Researcher: How does a binder grip a site where charged arginines and a lysine lie among nonpolar side chains? Our target is a DUF3168 domain-containing protein from Tsukamurella: MTVRVQVDPMPAMRDWLRANMPAAGWVRATLPTDWTPKAAAGVILSDDGGPAEYPIRTTHTVRITAWGGDKTTVRDLAAEAAGRLVDGRPPGIVHTSKRASAVLDARDQGTGAYLASVLITSQARMKDL

The starting minibinder has 86 residues: SLKKIIKSMAEKMDEFIDAADDLMPELLELFGGDDDLAMKMINLLSKVIIVAKKDPKKAVELVEKLSPENRKKFLKFLKKVQKKVQ

A model of the two together, with the target as the first chain:
Amino acid sequence: MTVRVQVDPMPAMRDWLRANMPAAGWVRATLPTDWTPKAAAGVILSDDGGPAEYPIRTTHTVRITAWGGDKTTVRDLAAEAAGRLVDGRPPGIVHTSKRASAVLDARDQGTGAYLASVLITSQARMKDL
Amino acid sequence: SLKKIIKSMAEKMDEFIDAADDLMPELLELFGGDDDLAMKMINLLSKVIIVAKKDPKKAVELVEKLSPENRKKFLKFLKKVQKKVQ
Repeated sequence: MTVRVQVDPMPAMRDWLRANMPAAGWVRATLPTDWTPKAAAGVILSDDGGPAEYPIRTTHTVRITAWGGDKTTVRDLAAEAAGRLVDGRPPGIVHTSKRASAVLDARDQGTGAYLASVLITSQARMKDL
Repeated sequence: SLKKIIKSMAEKMDEFIDAADDLMPELLELFGGDDDLAMKMINLLSKVIIVAKKDPKKAVELVEKLSPENRKKFLKFLKKVQKKVQ
């Protein structure tokens, strides 16, 4: 019997999405340095948290946020990212629920960018320490 | 038998967790495209594994409460997990 610990799923999910979604100009935790709406559109994956069930798995609400220069672009990016993650199985992800939010769009006042977001739920395996 | 699987689960908990996680696509396939039911079965599996060590009789009861159809599918999955652990 070994100590089982949580694993942050976000780096693996971002790496996987980046490799599997060429339409995204970037996939990151935060905006690129000096990004503006005229730069390449991309996707932020954020971990909104959830419960840990030791020693088995953690559950995560993952927020997908597309940033770009127009509404259609960001809505399409968010929808594609969600679809790929729901259908895919990034390393360390046990399951992603087919129950996702609908696409919600917004404007970022600071940059003037268009945003679109989707929430998905993913379960990540733990590891031996 | 189910009692044998539960006993093995109690003795090799970490191995069962890892094997079940590796075989999760098969669990999802066994319960079709019903994501709600599949999620219920994933949660039941977790509960059975946790309970197996403290109260194996209760773990058996959790599985036996399933409908006959769901119980057959769940048992088929547990046998696959046990085989992978061996």

Modeller: It has to satisfy both kinds of chemistry. On its second helix, Asp18, Asp21 and Asp22 pair with target arginines, while Ile17 and Met24 cover nonpolar groups. Its third helix runs past target Ile56, Arg57, His95, Lys98 and Arg99. All structures and binding outcomes here are computed estimates, not measurements. Each trial alters the template, meaning the best design so far.

Researcher: Would I17A with D18Q likely compromise the binder's hold?

Modeller: Yes, the predicted hold is far weaker, with no reliable placement. Binder Ile17 packs against target Pro55 and Ile56, and Asp18 forms salt bridges to target Arg4 and Arg125. Alanine offers less surface and glutamine has no charge, so either could be responsible.

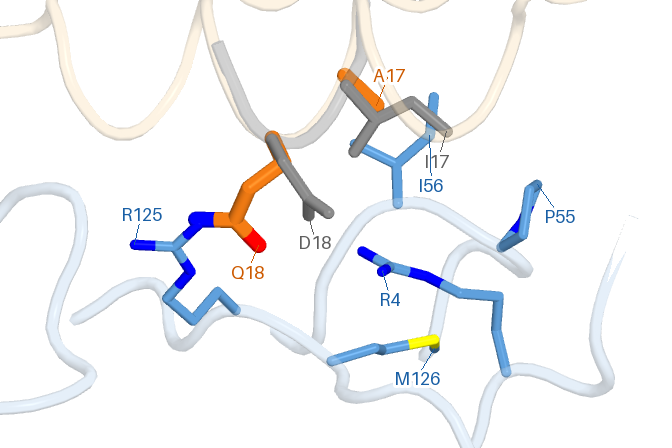
I17A and D18Q are overlaid on the template's pose, with old side chains gray, new ones orange, and target Arg4, Pro55, Ile56, Arg125 and Met126 blue. Dashes in these pictures mark polar contacts in a single prediction; some don't hold up in repeat predictions, and the text doesn't count them.

Researcher: Say we engineer in M24W and I50H. Gain, loss, or no real change?

Modeller: A large predicted loss. Binder Met24 rests on target Val94, and Ile50, on the third helix, against target Glu53 and Ile56. The variant has no dependable bound structure; tryptophan's bulk or histidine's polarity may be at fault.

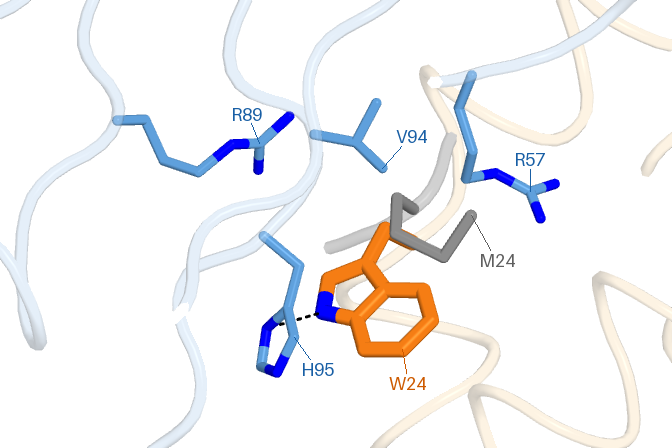
M24W is shown with target Arg57, Arg89, Val94 and His95.

Researcher: With I17Y and M24V, is binding tightened or loosened?

Modeller: Greatly loosened, by the look of the prediction. Both positions normally cover nonpolar target residues. Tyrosine may crowd one patch, or valine fall short of the other, but the placement is too uncertain to tell.

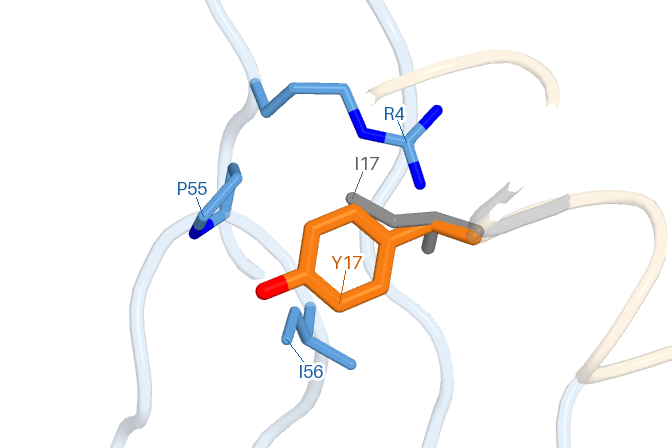
I17Y is overlaid on the template's pose beside target Arg4, Pro55 and Ile56.

Researcher: Would M24Y alone compromise the hold?

Modeller: Yes, severely in the model, and no convincing complex emerges. Flexible methionine presumably fits against target Val94 in a way that a rigid ring cannot.

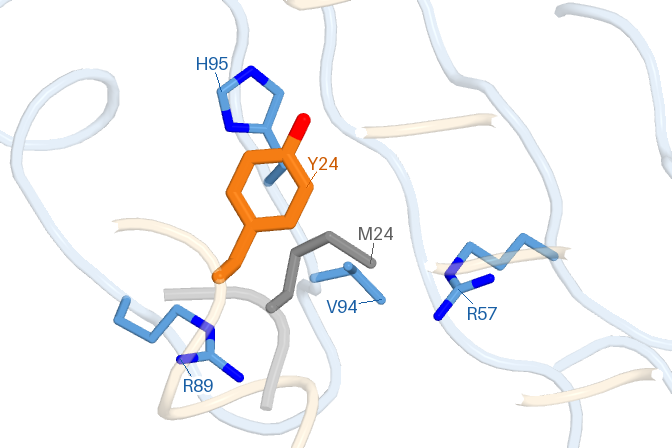
M24Y appears among target Arg57, Arg89, Val94 and His95.

Researcher: Say we put D35W into the third helix. Gain, loss, or neither?

Modeller: A large computed loss. Binder Asp35 lies against target Lys98, whereas the variant cannot be placed with confidence. A big neutral ring probably suits this basic loop less than a small acid does.

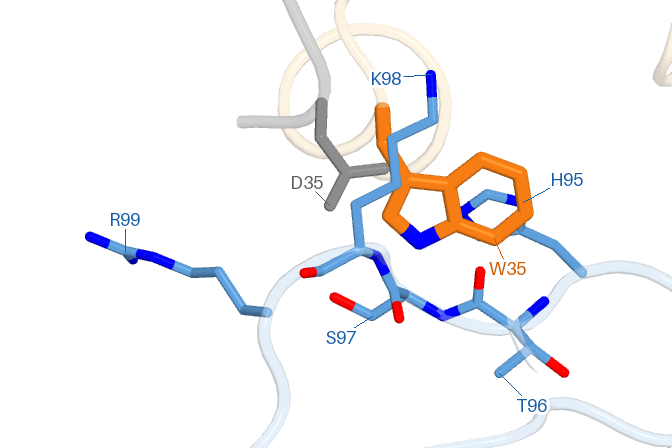
D35W is overlaid on the template's pose near target His95, Lys98 and Arg99.

Researcher: With D35N, is binding tightened or loosened?

Modeller: Loosened, the prediction says. Asparagine still touches target Lys98 and even adds a hydrogen bond to its backbone, but binder Asp18 and Asp21 lose some contact with target Arg125. The missing negative charge may outweigh the new bond.

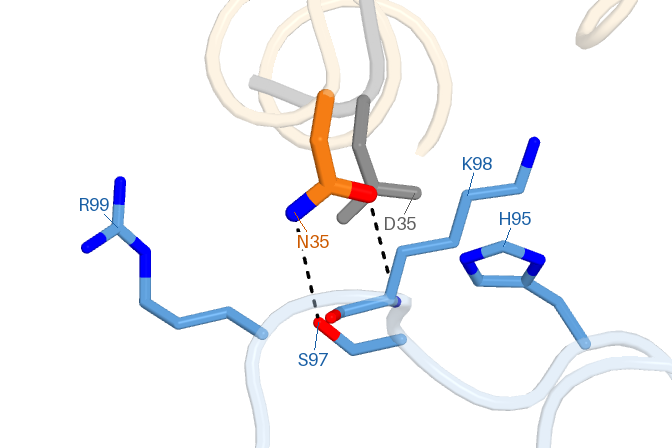
D35N is shown with target His95, Ser97, Lys98 and Arg99.

Researcher: Would E26D with I42L compromise the hold?

Modeller: Unlikely; the hold is predicted to tighten, and this becomes the template. Binder residue 42, on the third helix, shifts its packing from target His95 to Arg57, while residue 26 makes no lasting contact either way. Binder Met24 now reaches target His95, Met13 meets target Met1, and Gly33 gains a backbone hydrogen bond with target Lys98, though Ile17 leaves target Pro55. Leucine seems the likelier contributor, but this trial cannot separate the two.

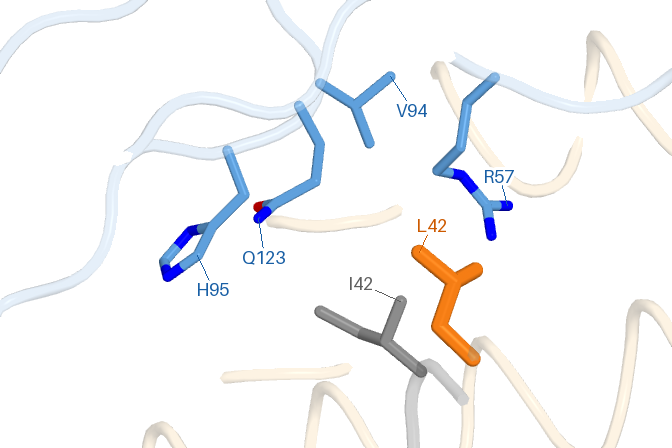
I42L appears with target Arg57, Val94, His95 and Gln123.

Researcher: Say we introduce D21N. Gain, loss, or no real change?

Modeller: No real change is predicted, so the template keeps Asp21. Its salt bridge to target Arg57 becomes a hydrogen bond with packing, and contacts with target Arg89 and Val94 persist. That apparently suffices, although hydrogen bonds to target Thr2 and Arg125 disappear elsewhere.

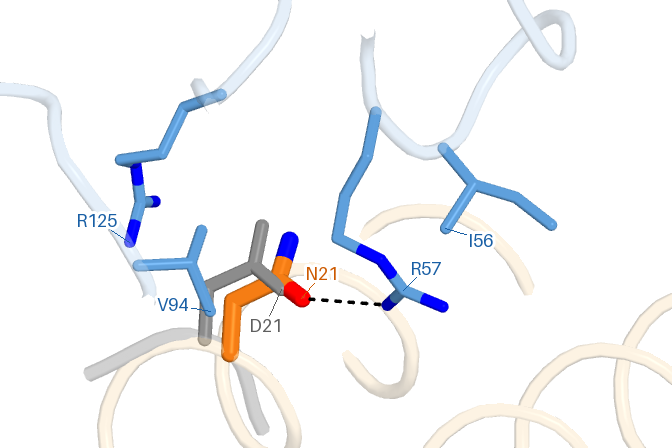
D21N is shown with target Ile56, Arg57, Val94 and Arg125.

Researcher: With M24Y on this template, is binding tightened or loosened?

Modeller: Much loosened, as modelled. Methionine spans target Val94 and His95, but tyrosine keeps only His95, and binder Gly33 loses its bond to target Lys98. The ring again seems a poor fit.

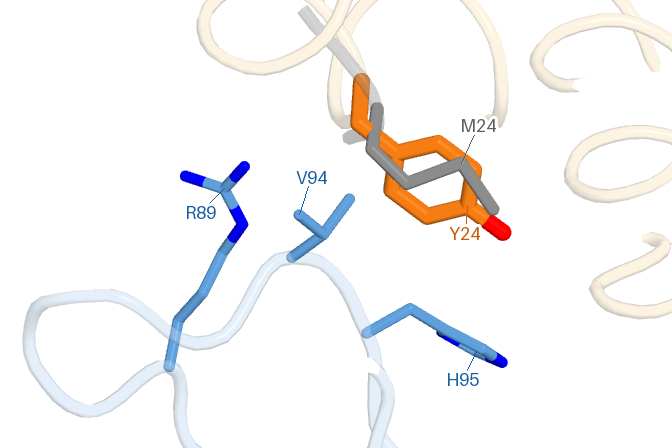
M24Y appears beside target Arg89, Val94 and His95.

Researcher: Would D14S, on the second helix, compromise the hold?

Modeller: Unlikely; the predicted hold is far tighter, and Ser14 joins the template. Aspartate hydrogen-bonds to target Thr2 but sits close to target Asp128, another negative charge. Serine hydrogen-bonds to Asp128 instead, plausibly turning repulsion into attraction.

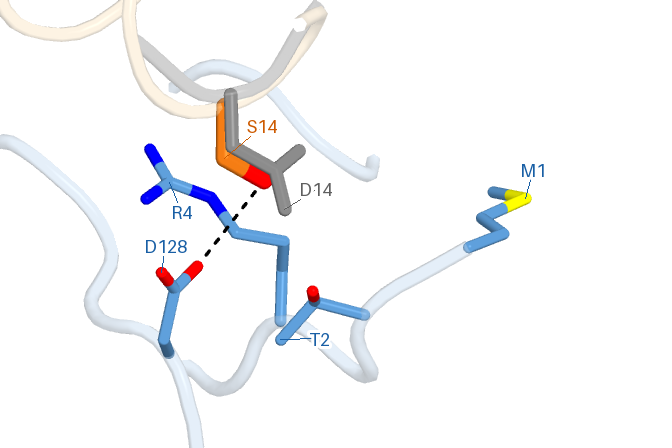
D14S is shown with target Met1, Thr2, Arg4 and Asp128.

Researcher: Say we combine D35F and L42I. Gain, loss, or neither?

Modeller: A large predicted loss, without a trustworthy bound arrangement. In the template, Asp35 hydrogen-bonds to target His95 and the Lys98 backbone, which phenylalanine's side chain cannot do. Isoleucine may also disturb the packing of binder residue 42 against target Arg57.

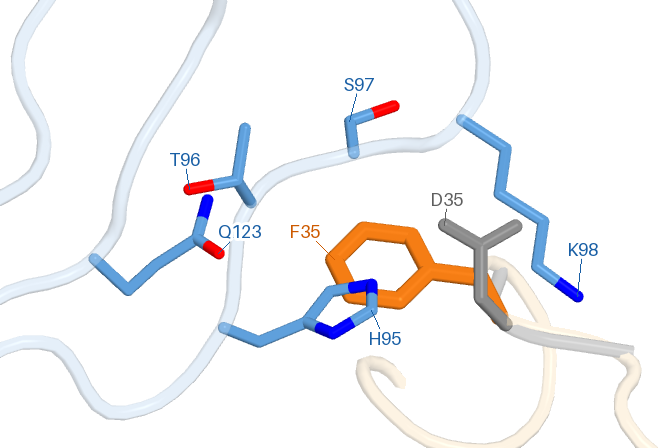
D35F is overlaid on the template's pose near target His95, Lys98 and Gln123.

Researcher: With G33A and D35H, is binding tightened or loosened?

Modeller: Sharply loosened, by the computed result. Alanine, in the binder's loop, loses glycine's backbone bond to target Lys98. Histidine touches target His95 and Lys98 without aspartate's hydrogen bonds. Either loss could matter.

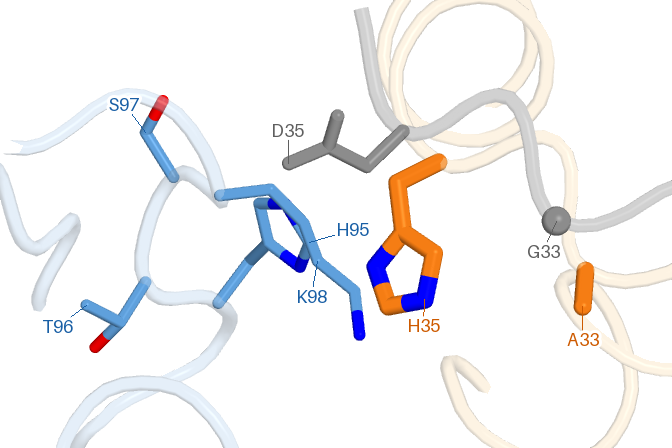
G33A and D35H appear with target His95, Thr96, Ser97 and Lys98.

Researcher: Would I50V compromise the hold?

Modeller: Unlikely; it is expected to tighten, and Val50 enters the template. Both side chains lie against target Pro55 and Ile56, so the contacts do not explain the gain. Perhaps the smaller one fits more comfortably.

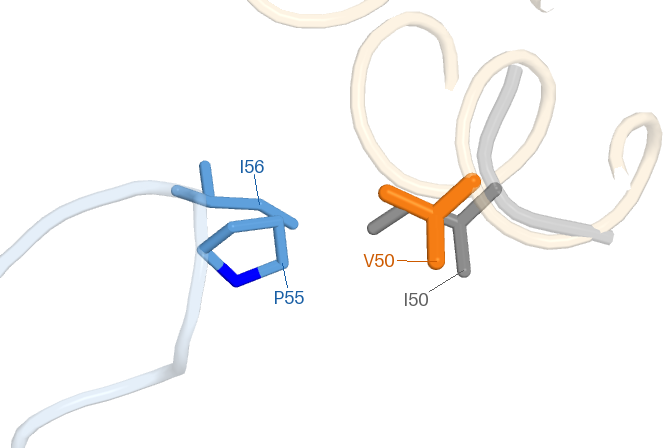
I50V is shown beside target Pro55 and Ile56.

Researcher: Say we make V50H. Gain, loss, or no real change?

Modeller: A predicted loss. Histidine keeps target Pro55 but gives up Ile56, although binder Met13 now also reaches Pro55. This nonpolar patch probably prefers a compact hydrocarbon to a polar ring.

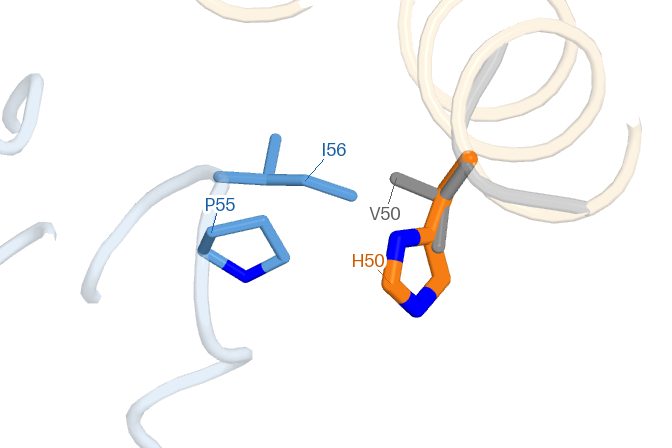
V50H appears beside target Pro55 and Ile56.

Researcher: With D36N and L42Q, is binding tightened or loosened?

Modeller: Greatly loosened, in the prediction. Binder Asp36 forms a salt bridge with target Arg99, which asparagine only grazes. Gln42 stays against target Arg57 and adds a hydrogen bond to target Gln123, but binder Asp21 loses its salt bridge to Arg57, and binder Ser14 and Gly33 also lose contacts. Weaker charge pairing is a plausible cause, though neither change is isolated.

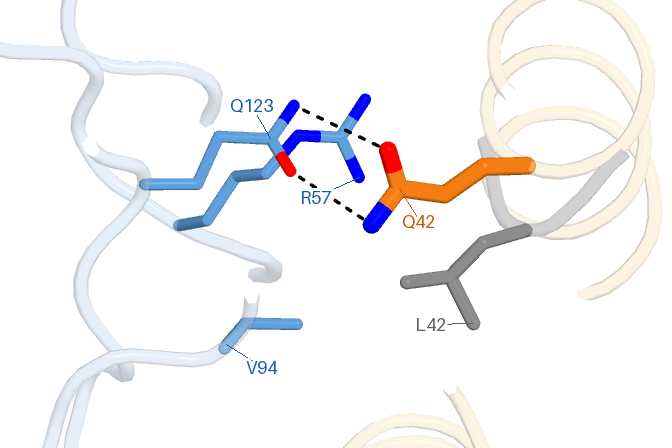
L42Q is shown with target Arg57, Val94 and Gln123.

Researcher: Would D35N compromise the hold of the present template?

Modeller: Yes, the modelled hold is far weaker. Asparagine remains against target His95 and Lys98, but aspartate's hydrogen bonds vanish, as does the one from binder Gly33. Since the two side chains are similar in size, the carboxylate itself seems important.

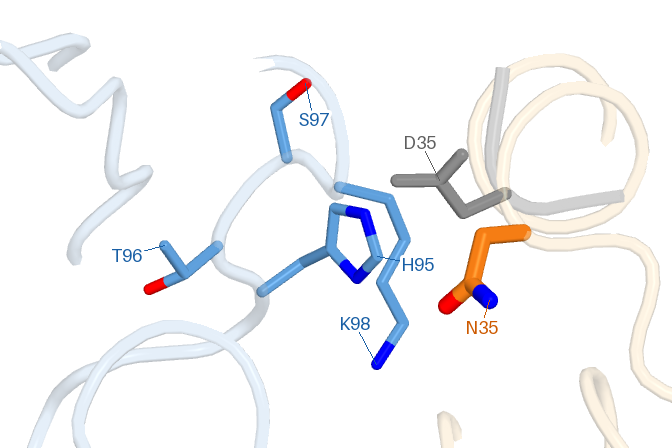
D35N appears with target His95, Thr96, Ser97 and Lys98.

Researcher: Say we introduce L42I alone. Gain, loss, or neither?

Modeller: A computed loss. Leucine packs against target Arg57, whereas isoleucine only brushes Arg57 and Val94, and binder Met39 loses Arg57 too. Where the side chain branches appears to matter, which supports a role for leucine in the earlier paired gain.

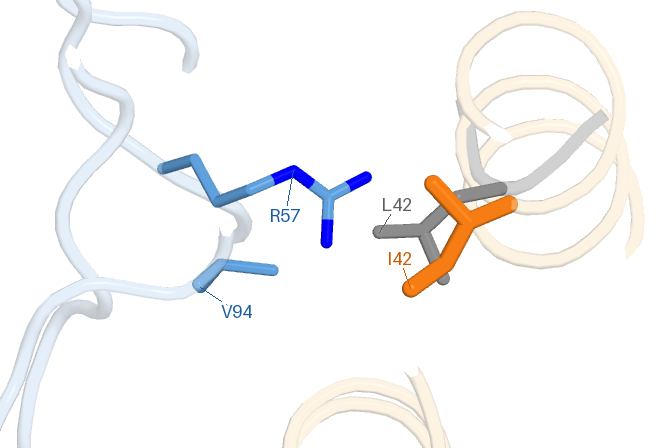
L42I is shown beside target Arg57 and Val94.

Researcher: With D22E and G33A, is binding tightened or loosened?

Modeller: Much loosened, as predicted by the model. Glutamate keeps the salt bridge to target Arg125, and here alanine keeps the backbone bond to target Lys98. However, binder Asp18 and Asp21 lose backbone hydrogen bonds with target Arg125 and Arg89, respectively. The second helix may shift, but which change is responsible is unclear.

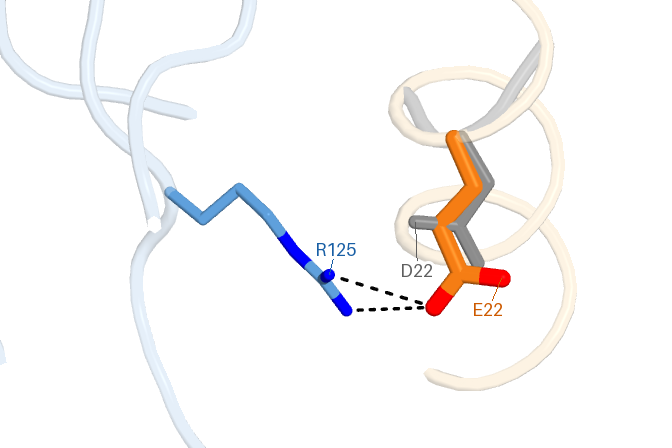
D22E appears beside target Arg125.

Researcher: Would D35V compromise the hold?

Modeller: Yes, a large weakening is predicted. Valine touches target His95 and Lys98 without aspartate's hydrogen bonds. Binder Met24 also leaves target Val94 and His95, and Asp21 loses its bond to target Arg89, suggesting that Asp35 helps seat the wider interface.

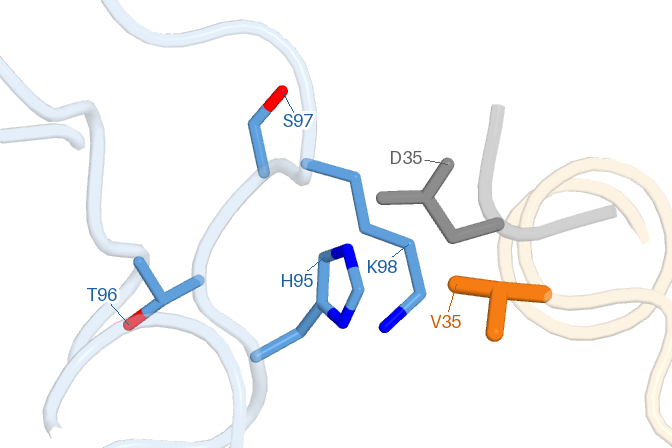
D35V is shown with target His95, Thr96, Ser97 and Lys98.

Researcher: Which design comes out best overall?

Modeller: The one carrying D14S, E26D, I42L and I50V. It is predicted to bind far better than the start, with a confidently modelled interface: SLKKIIKSMAEKMSEFIDAADDLMPDLLELFGGDDDLAMKMLNLLSKVIVVAKKDPKKAVELVEKLSPENRKKFLKFLKKVQKKVQ

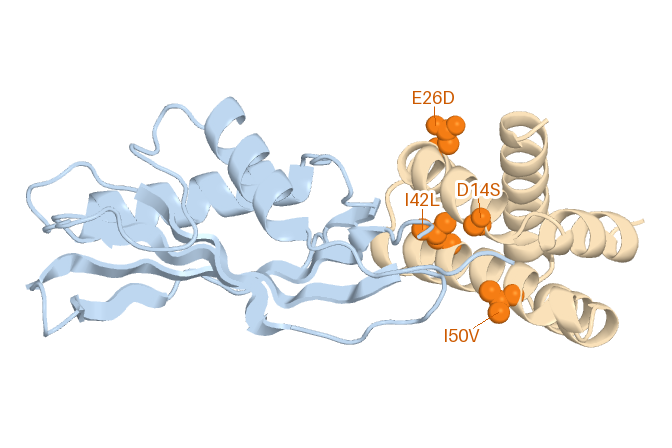
The final complex shows the target in pale blue, the binder in pale orange, and side chains that differ from the start as orange spheres.

Researcher: What does this target want from a binder?

Modeller: The predictions favor acids matched to their local partners. Binder Asp18 pairs with target Arg4 and Arg125, Asp22 with target Arg125, and Asp36 with target Arg99, though none is tested alone. Binder position 21, facing target Arg57, accepts aspartate or asparagine. Position 35 favors aspartate over every replacement tried, with nearby Gly33 helping to hold target Lys98. Position 14, close to target Asp128, favors a small neutral hydrogen-bond donor, serine.

Between these polar contacts, the predictions favor closely fitted nonpolar side chains: Ile17 and Val50 at the target's Pro55 and Ile56 patch, flexible Met24 across target Val94 and His95, and Met39 and Leu42 against target Arg57. They argue against rings at binder positions 24 and 50, isoleucine at 42, removing the carboxylate at 35, and placing an acid at 14 beside the target's own.